Client: The target is the DUF3077 domain-containing protein from Pseudomonadaceae.

Target sequence: MADANHTSHTAPTERRNAERFTPLDAASQHSINPRNATLYLNAEAPADALYDAAEYRLMSLIELLTTLRQGDPELSPSCAVSRSLLVLASDAWSLYQADHEQRGRQR

Starting minibinder: SEPFEEFAEMLREHGLEAEVHDLADGNQAIIVRSPESGVEISIVYEAEERRLNVYPAEAREAILAQ

A model of the two together, with the target as the first chain:
Amino acid sequence: MADANHTSHTAPTERRNAERFTPLDAASQHSINPRNATLYLNAEAPADALYDAAEYRLMSLIELLTTLRQGDPELSPSCAVSRSLLVLASDAWSLYQADHEQRGRQR
Amino acid sequence: SEPFEEFAEMLREHGLEAEVHDLADGNQAIIVRSPESGVEISIVYEAEERRLNVYPAEAREAILAQ
Repeated sequence: MADANHTSHTAPTERRNAERFTPLDAASQHSINPRNATLYLNAEAPADALYDAAEYRLMSLIELLTTLRQGDPELSPSCAVSRSLLVLASDAWSLYQADHEQRGRQR
Repeated sequence: SEPFEEFAEMLREHGLEAEVHDLADGNQAIIVRSPESGVEISIVYEAEERRLNVYPAEAREAILAQ
């Protein structure tokens, strides 16, 4: 019986990467295929680190939105600005969700 | 507790207005507005696709009509 893909989803002797790193929510991967995860959390980070990272993205989103309304009125949002708004919102959401889930597990 | 509701609360704690709305098919939206600048966006979570989208203020009525 050979199961080449059955590594138990972890490599127990290589620092247990599956326990140290978990993928960010699919919203931040910007892919519909779960196997395309490229962004991972350090699961051993202090809980306030996840909150701080979420807050940083959120504050960046707020500042960008403020700049769009207070900038040159002849500038219109480009496709790149809309993509930046989406990335910031997605990352803030994913990090906030991860913070929430981590707090639930620690209790 | 619902993480999306907690996300909206974080927005409120930072001085934004945030209103969570349940949409069709388990989707949700947060209508976010800065009272300082008047800027409004809608953040929509598509639950089946596990995808976020961001829309300008002009899309709010269409989003909420779903």

Consultant: Every structure and outcome here is a computed view of the interface, not a laboratory measurement.

Client: What does the binder swap P3T do?

Consultant: It is predicted to be harmless. Pro3, in the binder's first helix, rests on target Trp93 and His100. Threonine keeps Trp93 and trades His100 for Tyr96, apparently an even exchange. Only helpful swaps are carried forward, so the starting design remains the parent sequence.

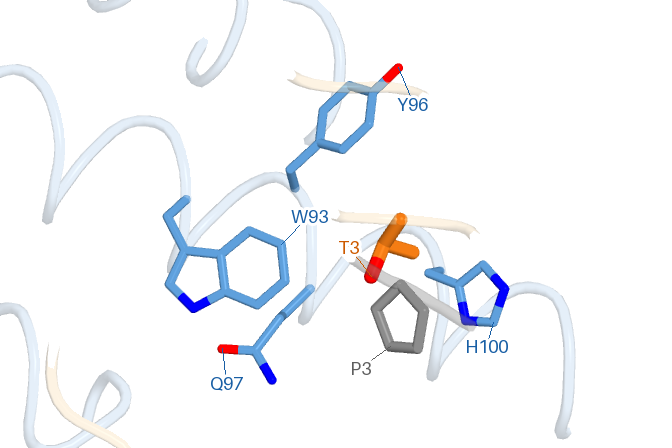
P3T beside target Trp93, Tyr96 and His100, with the old side chain gray, the new one orange and target residues blue. Each close-up shows one of several predicted models, with close polar atoms joined by dashes; the description keeps to bonds found in a majority of the models.

Client: And S37M?

Consultant: That swap is predicted to be harmful. Binder Ser37 lies in a loop against target Thr66, and with methionine the binder has no reliable placement. The longer side chain may not fit there.

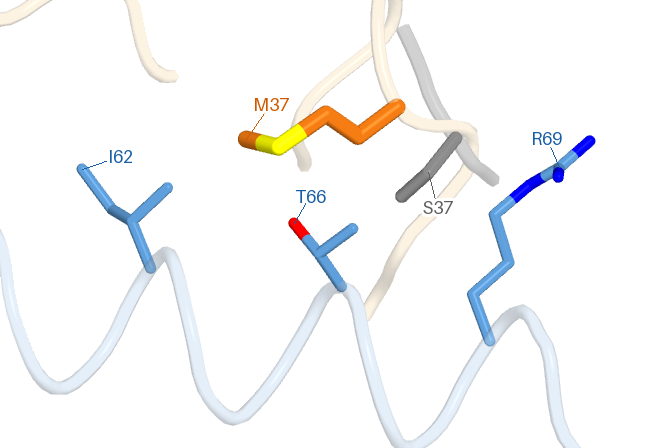
S37M with target Ile62, Thr66 and Arg69.

Client: How does R50W fare?

Consultant: It is predicted to be harmful. In the binder's fourth strand, Arg50 makes a salt bridge to target Asp25 and a backbone hydrogen bond to Ala27. Tryptophan is bulky and cannot pair charges, which may be why the binding mode becomes uncertain.

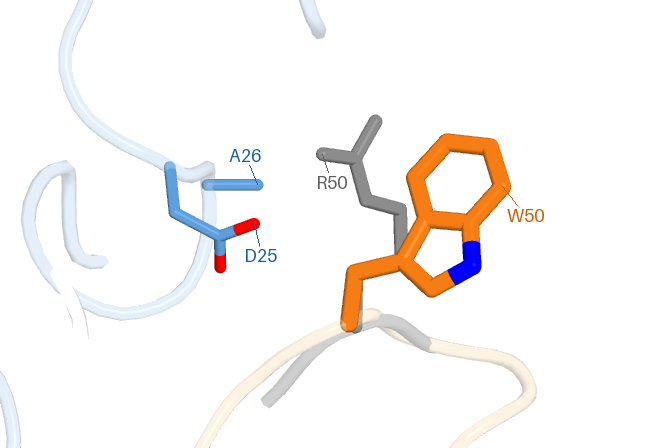
R50W, laid onto the parent sequence's pose, with target Asp25 and Ala26.

Client: What about P3M+Y45I?

Consultant: Together they are predicted to be harmless, and neither is kept. Binder Met3 retains proline's contacts and adds target Tyr96 and Gln97. In the binder's third strand, Ile45 settles against target Trp93, which tyrosine only grazed. Extra contacts need not improve a design.

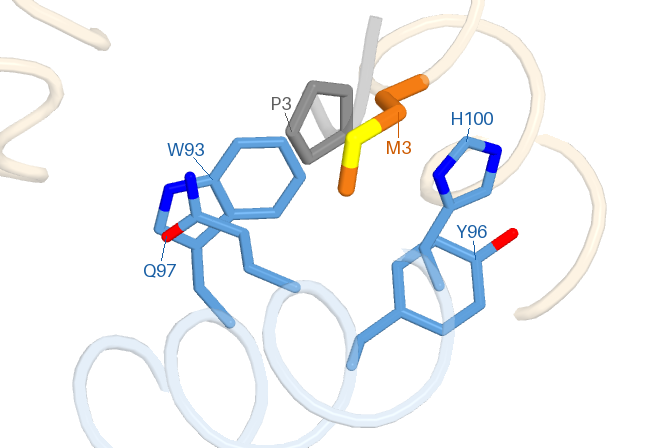
P3M with target Trp93, Tyr96, Gln97 and His100.

Client: What happens with E6V?

Consultant: This variant is predicted to be harmful. Binder Glu6 lies against target Tyr96 and hydrogen-bonds to His100, while valine leaves the docking unresolved. Its side chain cannot hydrogen-bond and suits helices poorly, and either could matter.

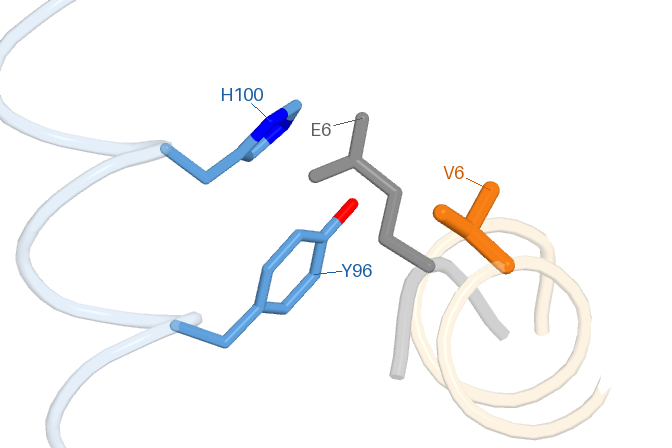
E6V with target Tyr96 and His100.

Client: And V39D?

Consultant: It is predicted to be very harmful. Val39, in the binder's third strand, nestles against target Leu65 and Arg69. No dependable complex emerges with aspartate, perhaps because burying a charge beside leucine costs more than the nearby arginine repays.

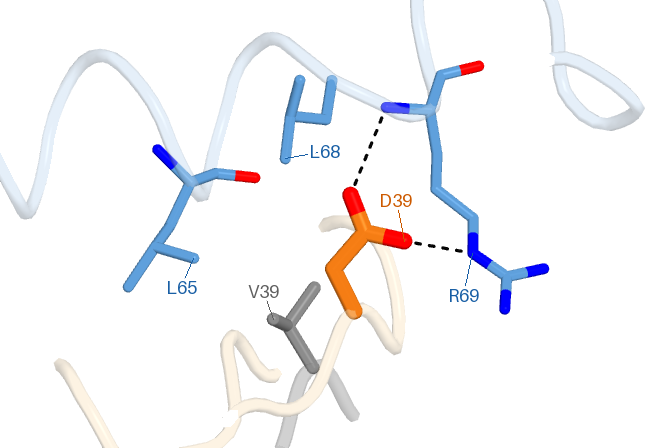
V39D with target Leu65, Leu68 and Arg69.

Client: How about F4L+I41A?

Consultant: The pair is predicted to be harmful. Binder Phe4 meets target Trp93, and binder Ile41 meets target Leu65. Shrinking both leaves the binder's position in doubt, plausibly through lost hydrophobic packing, though neither swap can be blamed alone.

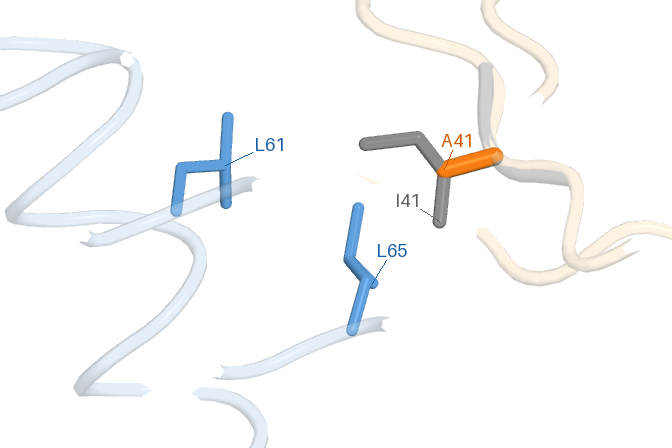
I41A, laid onto the parent sequence's pose, with target Leu61 and Leu65.

Client: What does L16V do?

Consultant: It is predicted to be helpful, and it joins the parent sequence. This binder loop position touches target Ile62 before and after. Elsewhere, binder Phe7 gains target Leu58, binder Leu11 gains target Ile62, and binder Ser34 hydrogen-bonds to target Thr66, although binder Glu6 loses its bond to target His100. The smaller valine may let its neighbors settle closer.

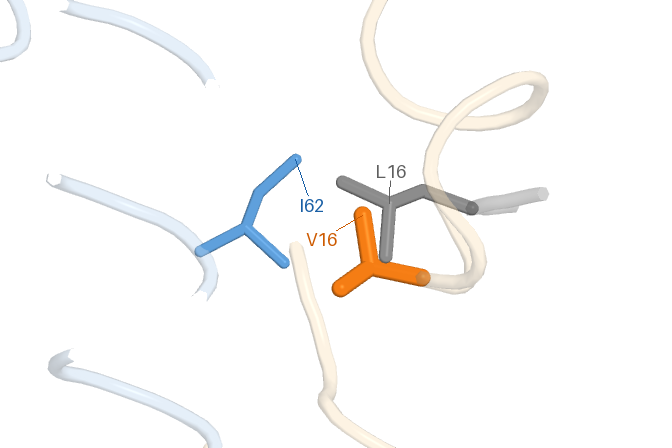
L16V with target Ile62.

Client: And I43V?

Consultant: That is predicted to be harmful. Ile43, in the binder's third strand, just brushes target Ala89, and valine makes no lasting contact. Binder His14 gains target Leu58 and binder Ser37 gains target Arg69, so the contacts do not readily explain the decline.

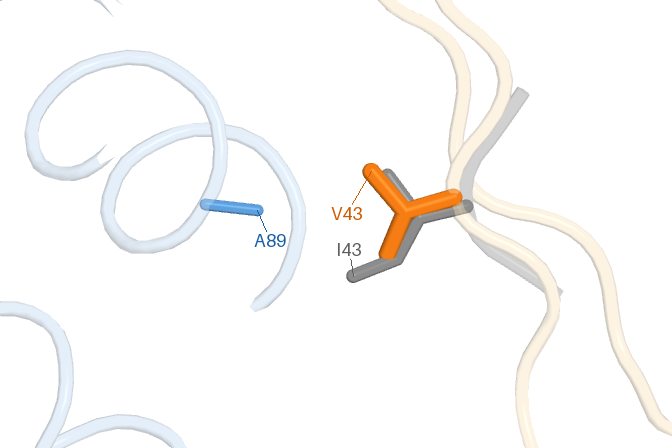
I43V with target Ala89.

Client: What about S1G?

Consultant: It is predicted to be harmless, leaving the parent sequence unchanged. The binder's first residue loses a glancing touch on target His100, probably too peripheral to matter. Binder Pro3 also leaves His100, while binder His14 gains target Leu58.

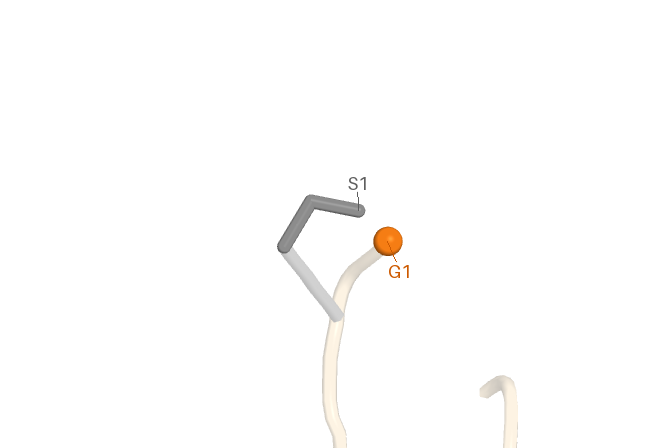
S1G, with no target residue near enough to be drawn.

Client: How does V32L+L52P fare?

Consultant: This variant is predicted to be very harmful. Binder Val32 scarcely reaches target Leu65, whereas binder Leu52 sits against target Ser90 and Trp93. After the swaps, no trustworthy arrangement appears. Proline lacks a backbone amide hydrogen and could disrupt the fourth strand, but its effect cannot be separated from that of V32L.

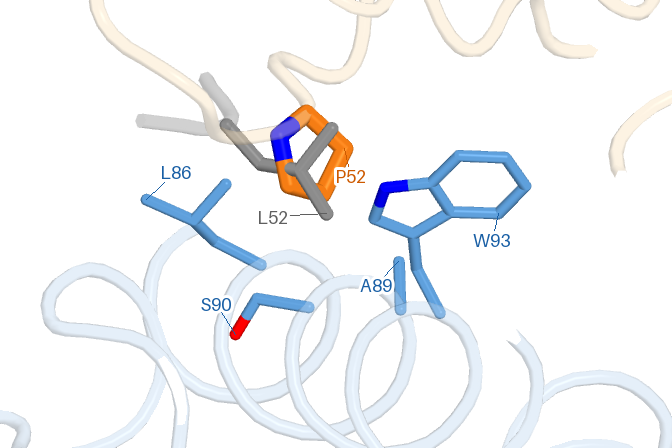
L52P with target Leu86, Ala89, Ser90 and Trp93.

Client: And R50V?

Consultant: It is predicted to be harmful. Valine only skims target Asp25 and Ala27, losing both the salt bridge and the backbone hydrogen bond. Since tryptophan also does poorly, this position seems to prefer a long, flexible, positive side chain to a hydrophobic one.

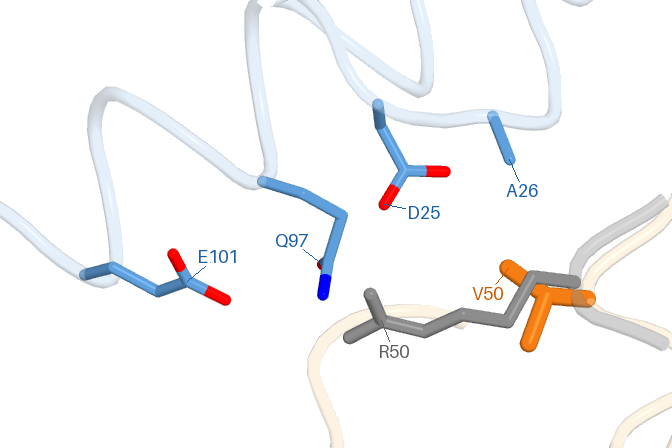
R50V with target Asp25, Ala26, Gln97 and Glu101.

Client: What happens with S34I?

Consultant: The swap is predicted to be helpful and is carried forward. In the binder's second strand, isoleucine keeps serine's contact with target Leu65 but gives up the hydrogen bond to Thr66. Binder Glu36 and Ser37 also leave that threonine, and Ser37 loses its bond to the backbone of target Leu65. Better hydrophobic cover for the leucine may outweigh these losses.

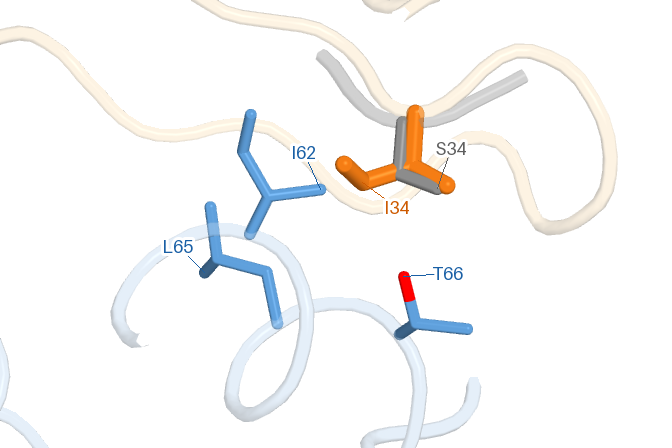
S34I with target Ile62, Leu65 and Thr66.

Client: What about F7M+M10R?

Consultant: Together they are predicted to be helpful, so both enter the parent sequence. In the binder's first helix, Met7 keeps target Leu58, Trp93 and Tyr96 but drops Ala92. Binder Arg10 keeps target Tyr51 and Leu58, adds a hydrogen bond to Tyr51, and releases Ala54, Glu55 and Tyr96. Binder Ile43 now rests on target Ala89, though binder Glu6 and His14 lose hydrogen bonds. Flexible methionine may fit the hydrophobic patch while arginine suits its polar edge, but neither earns the credit alone.

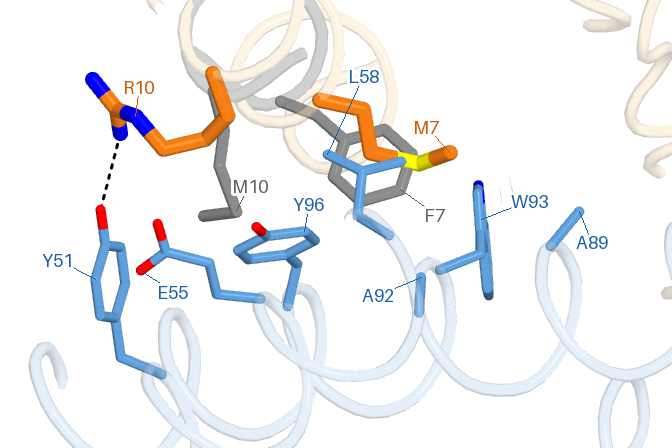
F7M+M10R with target Tyr51, Leu58, Trp93 and Tyr96.

Client: And S37A+I43V?

Consultant: This combination is predicted to be harmful. Binder Ala37 grazes target Arg69 instead of Leu68 and Gln70, binder Val43 still meets target Ala89, and binder Val39 shifts from target Leu68 to Leu65. These small changes explain little. I43V is unfavorable alone in an earlier parent sequence, so it may contribute here.

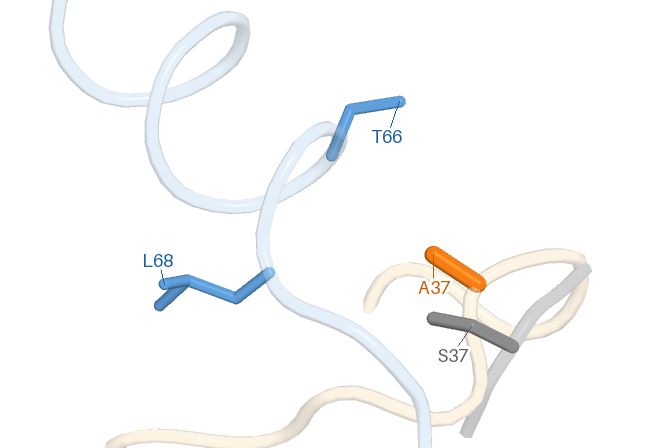
S37A with target Thr66 and Leu68.

Client: What does P3Q do?

Consultant: It is predicted to be very harmful. Glutamine keeps target Gln97 but trades Trp93 for His100. Binder Phe4 also loses target Trp93, and binder Leu52 loses target Ser90, despite gains at target Glu55 and Leu75. Threonine and methionine, tolerated here in the starting design, both keep the tryptophan contact, so uncovering it may be the problem.

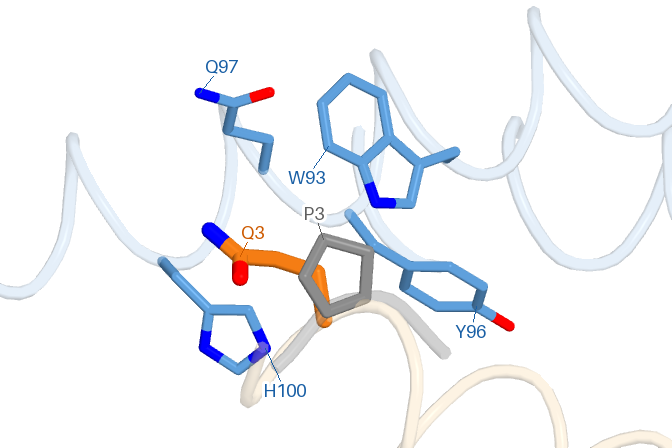
P3Q with target Trp93, Tyr96, Gln97 and His100.

Client: Which design is best overall?

Consultant: The one carrying L16V+S34I+F7M+M10R. It is predicted to be far better than the start, with a confidently modelled interface.

Final sequence: SEPFEEMAERLREHGVEAEVHDLADGNQAIIVRIPESGVEISIVYEAEERRLNVYPAEAREAILAQ

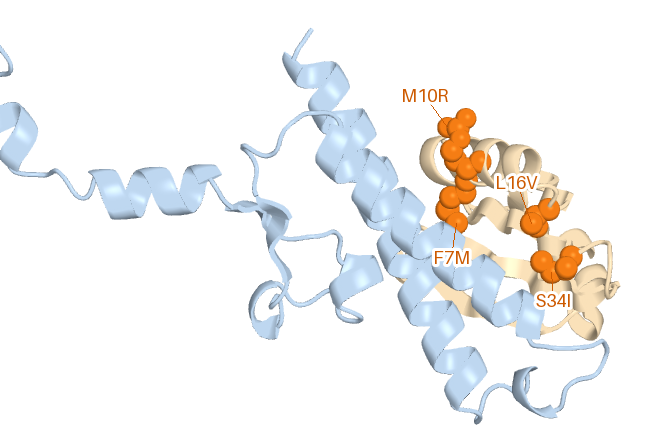
The final complex, with the target pale blue, the binder pale orange and side chains that differ from the start as orange spheres.

Client: So what does this target want from a binder?

Consultant: The predictions favor broad hydrophobic cover of its helices. Binder Pro3, Phe4, Met7, Tyr45 and Leu52 surround target Trp93. Binder Met7, Leu11, His14 and the compact Val16 cover the patch formed by target Leu58, Met59 and Ile62. From the binder's strands, branched nonpolar side chains reach the target: Ile34 and Ile41 onto its Leu65, Val39 onto its Leu68 and Arg69, Ile43 onto its Ala89, and Val54 onto its Leu85 and Leu86.

At the edges, the predictions favor long polar side chains: binder Glu6 by target Tyr96, binder Arg10 (in combination with Met7) bonded to target Tyr51, and binder Arg50 by target Ala26 and Ala27. Arg50 keeps its backbone bond in the final design but not its salt bridge, so charge may be only part of its value.

On the binder, they argue against a negative charge at 39, hydrophobic replacements at 50, valine at 6 or 43, methionine at 37 and glutamine at 3. Shrinking 4 and 41 together and putting proline at 52 also look unfavorable, though that evidence comes only from paired swaps.